The binder covers a largely helical surface of an HPt domain-containing protein from Rhodobacterales, where hydrophobic side chains from helices and a connecting loop lie beside several acidic residues. It is a minibinder of 68 residues and meets this surface with its N-terminal loop and its first and fourth helices. All structures here are computed, and the outcomes reflect predictions about the interface rather than measurements of affinity.

Target sequence: MFDLTNDTMTSIRAFMATHSEAVQNAAYLLGGQPALRKAQSLLDEIASALVLTRHLTAQLLNLHALLSLQNAHCDDTIEAACFANLDPASPIVEEICVLCDELECELLKLEDTELSTALSFRLAA

Starting binder sequence: SKLFSDAQVREMVRRQLDYLRPYLTEEELRIFESDEASLETQLRVYETNEELAKRSSFFINFLRRTVN

Modelled complex:
Amino acid sequence: MFDLTNDTMTSIRAFMATHSEAVQNAAYLLGGQPALRKAQSLLDEIASALVLTRHLTAQLLNLHALLSLQNAHCDDTIEAACFANLDPASPIVEEICVLCDELECELLKLEDTELSTALSFRLAA
Amino acid sequence: SKLFSDAQVREMVRRQLDYLRPYLTEEELRIFESDEASLETQLRVYETNEELAKRSSFFINFLRRTVN
Repeated sequence: MFDLTNDTMTSIRAFMATHSEAVQNAAYLLGGQPALRKAQSLLDEIASALVLTRHLTAQLLNLHALLSLQNAHCDDTIEAACFANLDPASPIVEEICVLCDELECELLKLEDTELSTALSFRLAA
Repeated sequence: SKLFSDAQVREMVRRQLDYLRPYLTEEELRIFESDEASLETQLRVYETNEELAKRSSFFINFLRRTVN
């Protein structure tokens, strides 16, 4: 099965595997146990994915929204509490910034119209 | 009320400069290195420089939450 199917998921699967611990650490820091569980589910499912499904698209966009602080604006959420506890001077903040940027690049490599549209809308906001 | 002091946020900005430097003009870099430029002015650079906007979603949204 070596490259006979032209697996379009190769880059994102490798990225997620390489950064698995960083993704989990960032998800926990930014969204607590519920966000960590969602990140772990995504990591498990993408490891064997051959194609980008709507389910995986939603999971990837949810991870991106978390990592880009899109969810931290509502005062009564776990994400808002996590944001308030961040130390801006901590090296982990720089690491999350870089991780978020790298994830965005990987999502754009998938060349999926739904993903690209969602990311463009978020960046224009 | 503010979640973080201006000094904390400026230190975060300075640490990000090494990562962002390839995408900044000389003038934009001076804005980030200046003690006189407000954090609001710094945020406007991110919102108007398309290369930064594409590469710093976490950082831009962090600034938006702390400045506004």

At the outset, the binder's fourth helix sets Phe58 and Phe62 against target Leu69 and its hydrophobic neighbours. The N-terminal loop covers target Phe83, while the first helix runs from target Pro88 to Asp101. Each mutant is made from the incumbent, the best design so far, and is compared with it. Mutated residues always belong to the binder, and the partners they touch belong to the target.

The first mutant has valine in place of Ala53 and leucine in place of Arg55, both in the fourth helix. Ala53 only grazes target Leu123, as Arg55 does Asp101 and Glu104. Predicted affinity is far lower, and no reliable bound arrangement emerges. Such slight original contacts do not explain so large a loss.

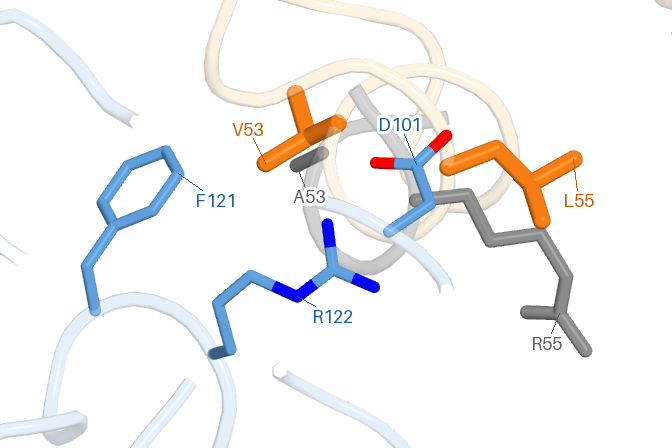
Leucine in place of Arg55 and valine in place of Ala53 near target Asp101, Phe121 and Arg122, with old side chains gray, new ones orange and target residues blue. Only one of the repeated predictions is pictured each time, with dashes for its possible hydrogen bonds; some don't hold up in repeat predictions, and the text doesn't count them.

Isoleucine in place of Arg65 changes a fourth-helix residue that hydrogen bonds to the backbone of target Leu69 and rests against His73 and Phe83. Computed binding goes up, and this mutant becomes the incumbent. Ile65 gives up the hydrogen bond and lies against Ala72 and Phe83. A compact hydrocarbon probably suits these nonpolar partners better than a long, charged side chain does.

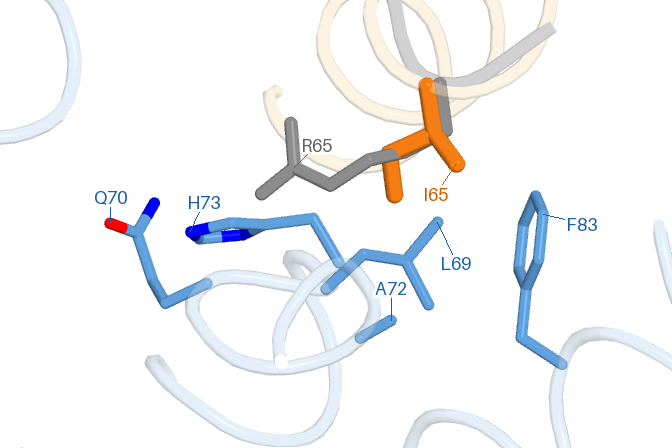
Isoleucine in place of Arg65, with target Leu69, Ala72, His73 and Phe83.

Three fourth-helix mutations come together: threonine in place of Asn61, methionine in place of Phe62 and tryptophan in place of Ile65. Asn61 hydrogen bonds to the backbone of target Ser68, Phe62 touches Leu69, Phe83 and Pro88, and Ile65 meets Ala72 and Phe83. The mutant ranks far lower and cannot be placed on the target with confidence. Reshaping three neighbouring contacts may spoil the helix's fit, but their effects cannot be separated.

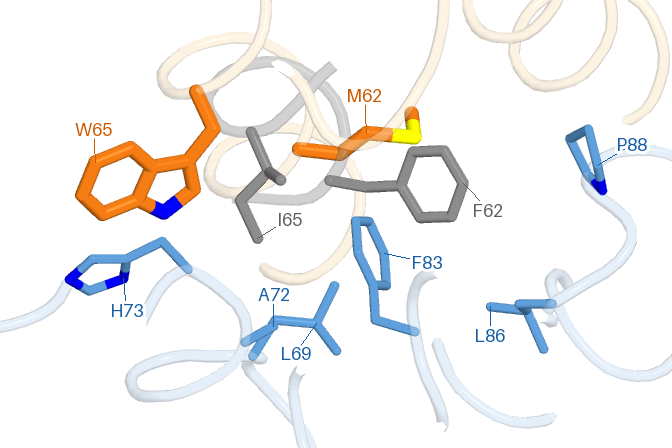
Tryptophan in place of Ile65 and methionine in place of Phe62, with target Leu69, Ala72, Phe83 and Pro88.

Asparagine in place of Phe58 replaces a ring surrounded by target Leu67, Leu69, Val93, Ile96, Cys97 and Cys100. Computed binding goes down sharply, leaving no dependable model of the complex. A small polar amide presumably can neither fill this hydrophobic site nor find hydrogen bonds there to replace those it makes with water.

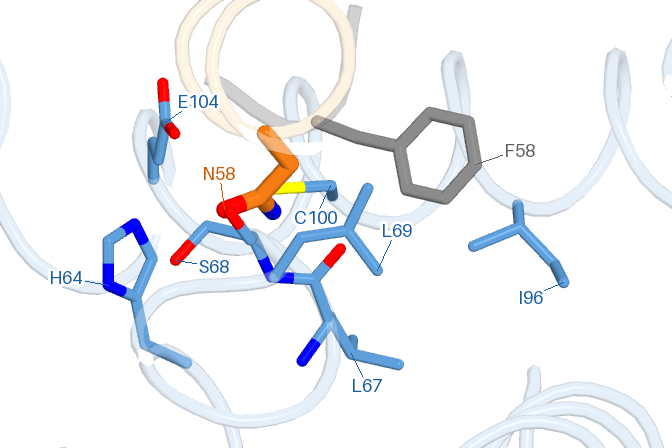
Asparagine in place of Phe58, laid onto the earlier design's pose, with target Leu67, Leu69, Ile96 and Cys100.

One helical turn along, tryptophan in place of Phe62 enlarges the ring that meets target Leu69, Phe83 and Pro88. Predicted affinity is much lower. Trp62 keeps those partners and adds Leu86 and Val93, while binder Glu11 loses touch with target Ala89. The larger ring may shift the neighbouring first helix, so reaching more residues need not mean fitting better.

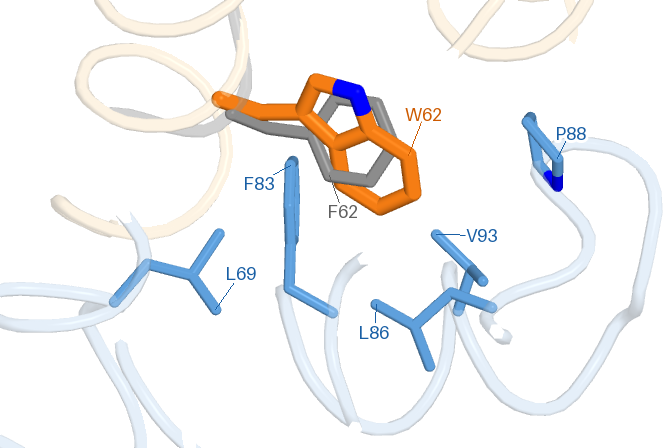
Tryptophan in place of Phe62, with target Leu69, Phe83, Leu86, Pro88 and Val93.

The next mutant carries valine in place of Phe4, threonine in place of Gln16 and valine in place of Phe58. From the loop, Phe4 covers target Phe83, Leu86 and Pro88; Gln16, in the first helix, touches Glu94 and Cys97; and Phe58 fills the site between Leu69 and Cys100. This combination ranks far lower, with its position on the target unresolved. Losing both rings probably leaves hydrophobic surface uncovered, and β-branched residues are also poor helix formers.

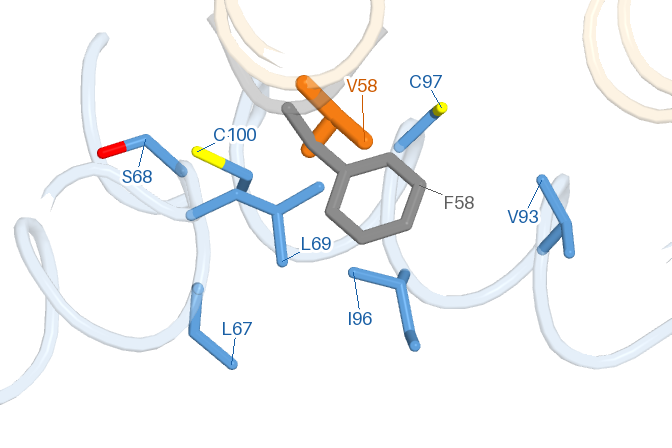
Valine in place of Phe58, with target Leu69, Val93, Ile96, Cys97 and Cys100.

Phenylalanine in place of Ser56 accompanies isoleucine in place of Phe58. The backbone of Ser56, in the fourth helix, hydrogen bonds to target Asp101, beside the hydrophobic site that Phe58 occupies. Computed binding goes down steeply, and no convincing complex is predicted. Isoleucine may be a poor substitute for a flat ring, although the added bulk at position 56 could also be responsible.

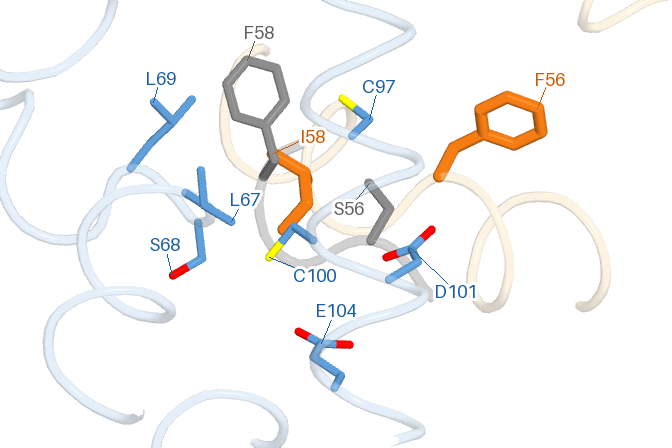
Isoleucine in place of Phe58 and phenylalanine in place of Ser56, with target Leu69, Cys97, Cys100 and Asp101.

Aspartate in place of Glu11 shortens a first-helix residue touching target Ala89, while histidine in place of Phe62 alters the ring against Leu69, Phe83 and Pro88. The pair has far lower predicted affinity and no trustworthy placement. A polar ring among nonpolar partners is a plausible cause, though it is not tested alone.

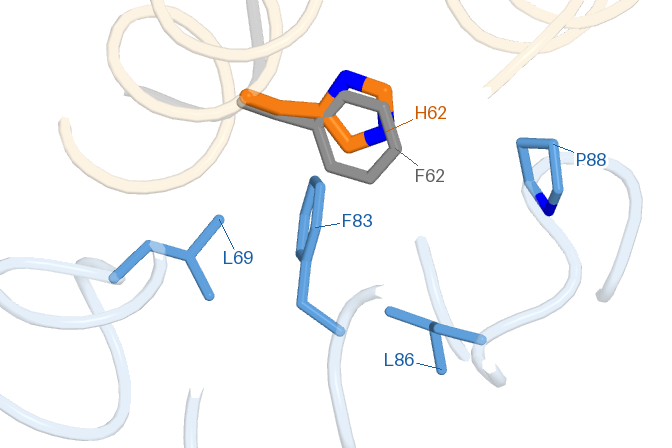
Histidine in place of Phe62, with target Leu69, Phe83, Leu86 and Pro88.

Alanine in place of Tyr19 and methionine in place of Arg55 both concern target Asp101. Tyr19, in the first helix, hydrogen bonds to it and also leans on Val98; in the incumbent, Arg55 forms a salt bridge with it. The mutant ranks lower. Ala19 has no lasting contact, Met55 merely brushes Asp101 and Glu104, and the backbone bond from binder Ser56 disappears. Depriving the acid of its polar partners is the likely cost.

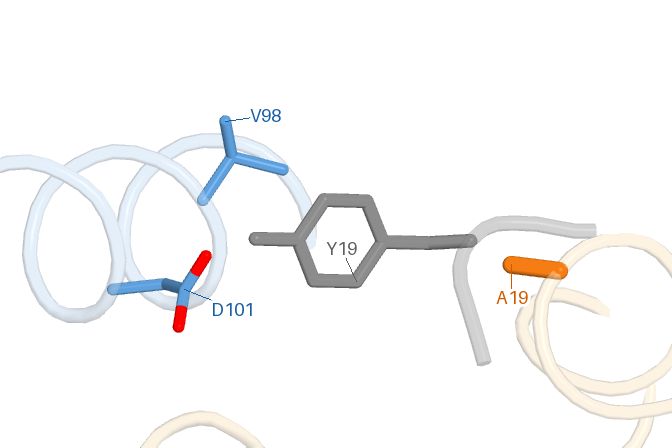
Alanine in place of Tyr19, with target Val98 and Asp101.

Valine in place of Arg55 changes the salt-bridging partner of target Asp101 by itself. Computed binding goes down. Val55 hardly reaches Asp101 or Glu104, which suggests that a long, positive side chain is useful here, although valine's weak preference for helices may contribute.

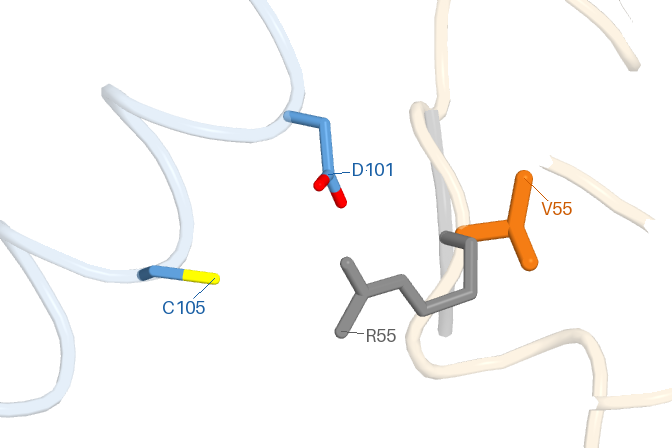
Valine in place of Arg55, with target Asp101 and Cys105.

Phenylalanine in place of Leu20, in the first helix, is paired with valine in place of Phe59, in the fourth. Leu20 has no persistent target contact, and Phe59 only skims Cys97. Predicted affinity is higher, and both mutations pass into the incumbent. Phe20 now rests on Cys97, while Val59 stays marginal. Binder Asn61 and Thr66 gain contacts with target Leu69 and Phe83, respectively; binder Met12 leaves target Val93, and backbone bonds from binder Ser56 and Ser57 are lost. Moving a ring between helices may reseat the binder, but neither mutation can be credited alone.

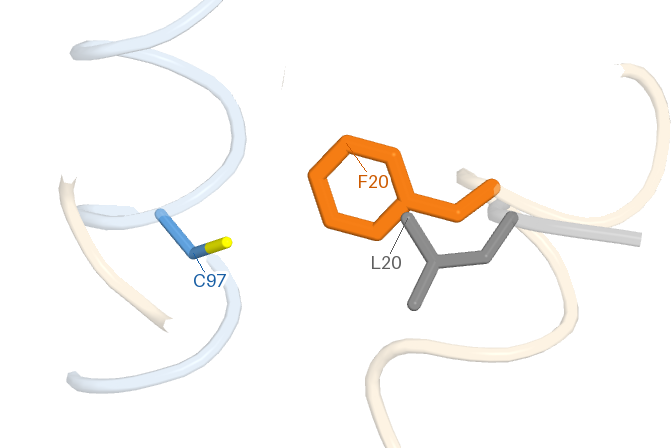
Phenylalanine in place of Leu20, with target Cys97.

Histidine in place of Arg15 alters a first-helix residue that touches target Ala89 and hydrogen bonds to its backbone. Computed binding is essentially unchanged, so the incumbent keeps arginine. His15 holds the contact without the hydrogen bond, suggesting that this bond adds little.

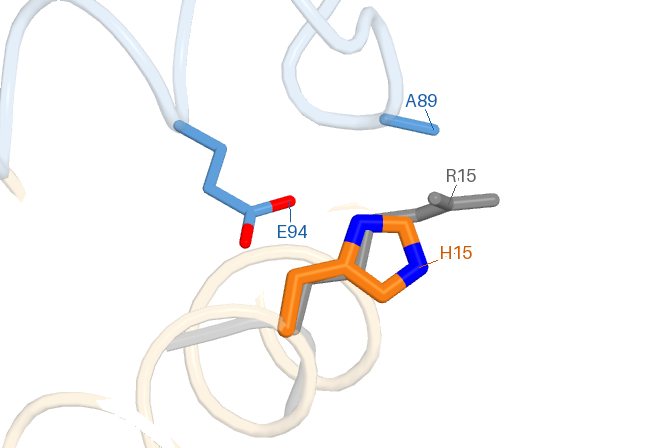
Histidine in place of Arg15, with target Ala89 and Glu94.

Another mutant combines methionine in place of Phe4, tryptophan in place of Gln8 and methionine in place of Asn61. Phe4 covers target Phe83, Leu86 and Pro88; Gln8, in the first helix, meets Pro88; and Asn61 bonds to the Ser68 backbone and touches Leu69. It ranks much lower. Trp8 retains Pro88 and Met61 retains Leu69, but the hydrogen bond is gone and Met4 makes no stable contact. Binder Leu3 leaves target Phe83 and Ala84, and binder Thr66 also leaves Phe83. Release of the loop and loss of the bond may both contribute.

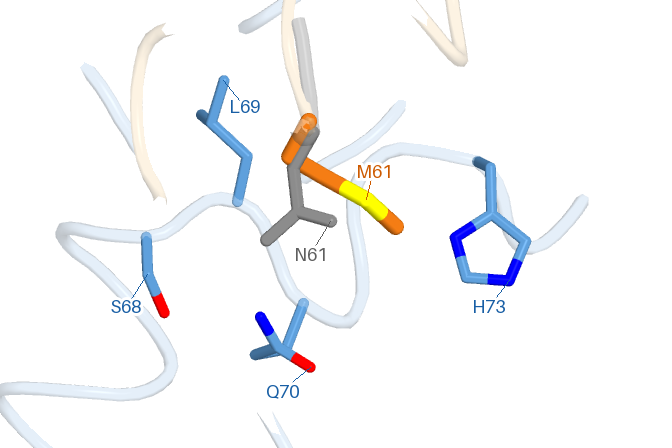
Methionine in place of Asn61, with target Ser68, Leu69, Gln70 and His73.

Tyrosine in place of Phe58 adds a hydroxyl to the ring among target Leu69, Val93, Ile96, Cys97 and Cys100. Predicted affinity is lower. Tyr58 touches the same residues, so the contacts alone give no explanation; burying a hydroxyl without a bonding partner may be the penalty.

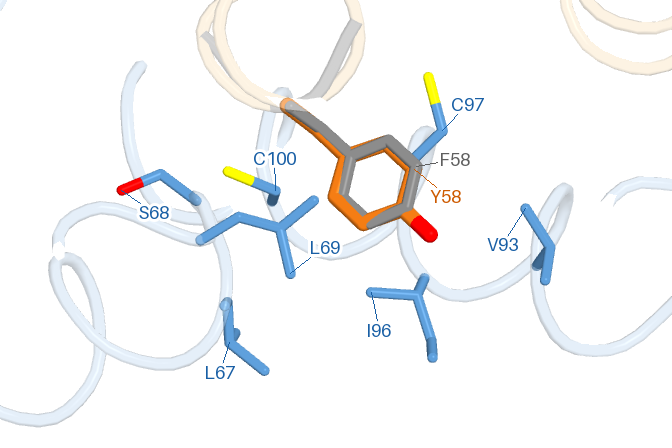
Tyrosine in place of Phe58, with target Leu69, Val93, Ile96, Cys97 and Cys100.

Next come asparagine in place of Gln8, methionine in place of Gln16 and asparagine in place of Ser57. Gln8 touches target Pro88, Gln16 meets Glu94 and Cys97, and Ser57, in the fourth helix, hydrogen bonds to Glu104. The mutant ranks about level with the incumbent and is not retained. All three replacements preserve those interactions. Asn8 also reaches Ala89 and binder Lys54 reaches target Leu123, while binder Arg15 and Thr66 no longer rest against target Ala89 and Phe83. These small shifts may cancel.

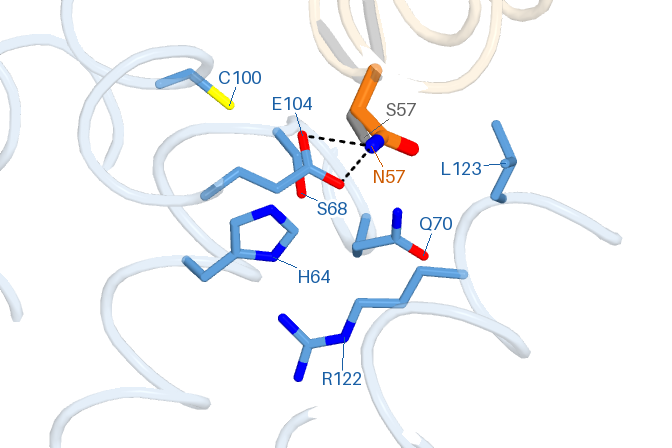
Asparagine in place of Ser57, with target His64, Ser68, Glu104 and Leu123.

Methionine in place of Phe20 is combined with proline in place of Ser56. Phe20 lies on target Cys97, whereas Ser56 now just grazes Glu104. Computed binding goes down by a wide margin. Pro56 meets Cys97 and Asp101, but Met20 has no sustained contact and binder Asn61 parts from target Leu69. Proline may distort the fourth helix, and the missing ring may matter as well.

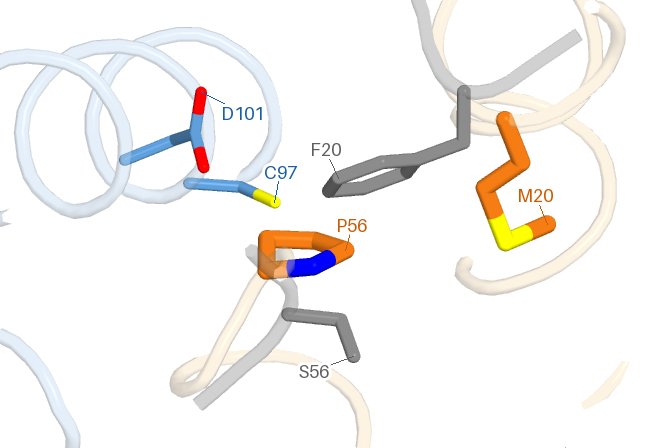
Proline in place of Ser56 and methionine in place of Phe20, with target Cys97 and Asp101.

Tyrosine in place of Leu3, leucine in place of Phe32 and lysine in place of Ser57 arrive together. Leu3, in the loop, touches target Phe83 and Ala84; Phe32, in the second helix, has no regular target partner; and Ser57 hydrogen bonds to Glu104. This mutant ranks higher and becomes the incumbent. Tyr3 keeps the same partners, Leu32 stays off the interface, and Lys57 lies along Glu104 in a salt bridge. Binder Lys2 gains a salt bridge to target Asp75, while binder Asn61 loses target Leu69. Better charge pairing is a plausible reason, though no mutation is isolated.

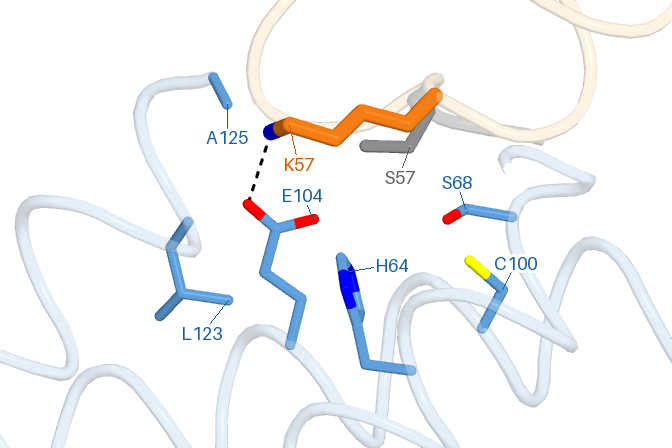
Lysine in place of Ser57, with target His64, Cys100, Glu104 and Leu123.

Isoleucine in place of Tyr3, valine in place of Phe4 and tryptophan in place of Phe62 change three rings around target Phe83. Tyr3 also touches Ala84, Phe4 touches Leu86 and Pro88, and Phe62 touches Leu69 and Pro88. Predicted affinity is lower. Trp62 adds Leu86 and Val93, and binder Asn61 regains target Leu69, but Ile3 disengages and Val4 keeps only Pro88. Binder Lys2 and Glu11 lose target Asp75 and Ala89. A loosened loop and an oversized ring probably outweigh the added contacts.

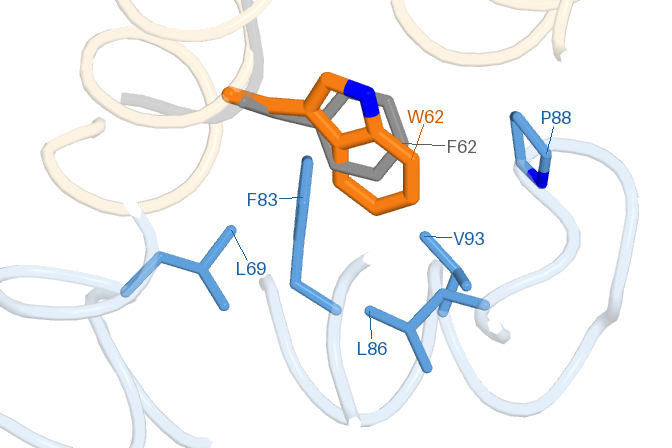
Tryptophan in place of Phe62, among target Leu69, Phe83, Leu86, Pro88 and Val93.

Histidine in place of Asn61 replaces an amide that now hydrogen bonds to both target His73 and the backbone of target Ser68. Computed binding goes down greatly, and the binder's placement becomes uncertain. The bulkier ring probably cannot reproduce the amide's bonding geometry.

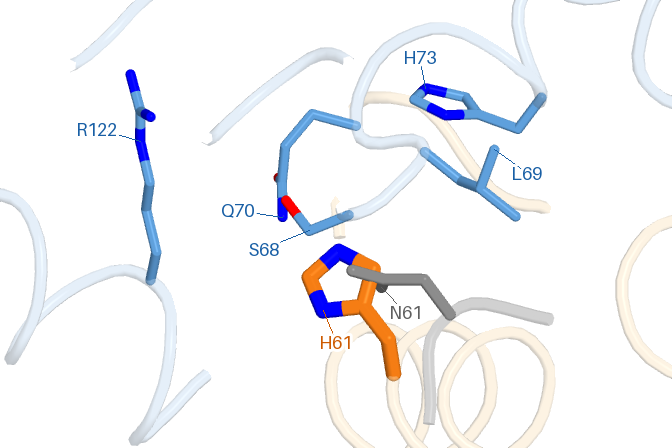
Histidine in place of Asn61, with target Ser68, Leu69, Gln70 and His73.

The best design overall carries Tyr3, Phe20, Leu32, Lys57, Val59 and Ile65. It ranks far higher than the starting binder, and its interface is predicted with confidence.

Final binder sequence: SKYFSDAQVREMVRRQLDYFRPYLTEEELRILESDEASLETQLRVYETNEELAKRSKFVINFLRITVN

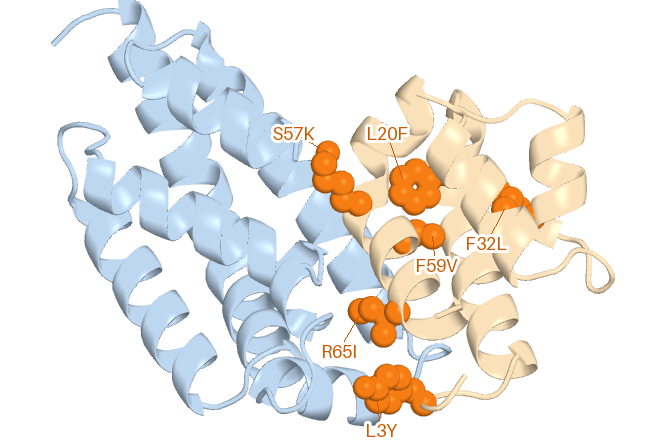
The whole final complex, with the target pale blue, the binder pale orange and side chains that differ from the start as orange spheres.

Against this target, the predictions favor a closely fitted hydrophobic centre on the binder's fourth helix. Position 58 wants phenylalanine for the site lined by target Leu69, Val93, Ile96, Cys97 and Cys100, where even tyrosine ranks lower. Position 62 wants phenylalanine against target Leu69, Phe83 and Pro88, and position 65 does better with isoleucine than with arginine. Among these, binder Asn61 supplies a small amide for the backbone of target Ser68. Combined mutations also support, less directly, aromatic residues at binder positions 3 and 4 over target Phe83 and at position 20 against target Cys97.

Around that centre, the predictions favor polar and positive partners for the target's acids: binder Tyr19 and Arg55 for Asp101, Lys57 for Glu104 and Lys2 for Asp75. Of these, only Arg55 is tested alone. Binder positions 8, 15 and 16 appear to tolerate some change. The changes to avoid are polar, smaller or larger substitutes for the central phenylalanines, bulkier residues at position 61, nonpolar residues at position 55 and, more tentatively, proline or phenylalanine at position 56 and loss of the ring at position 4.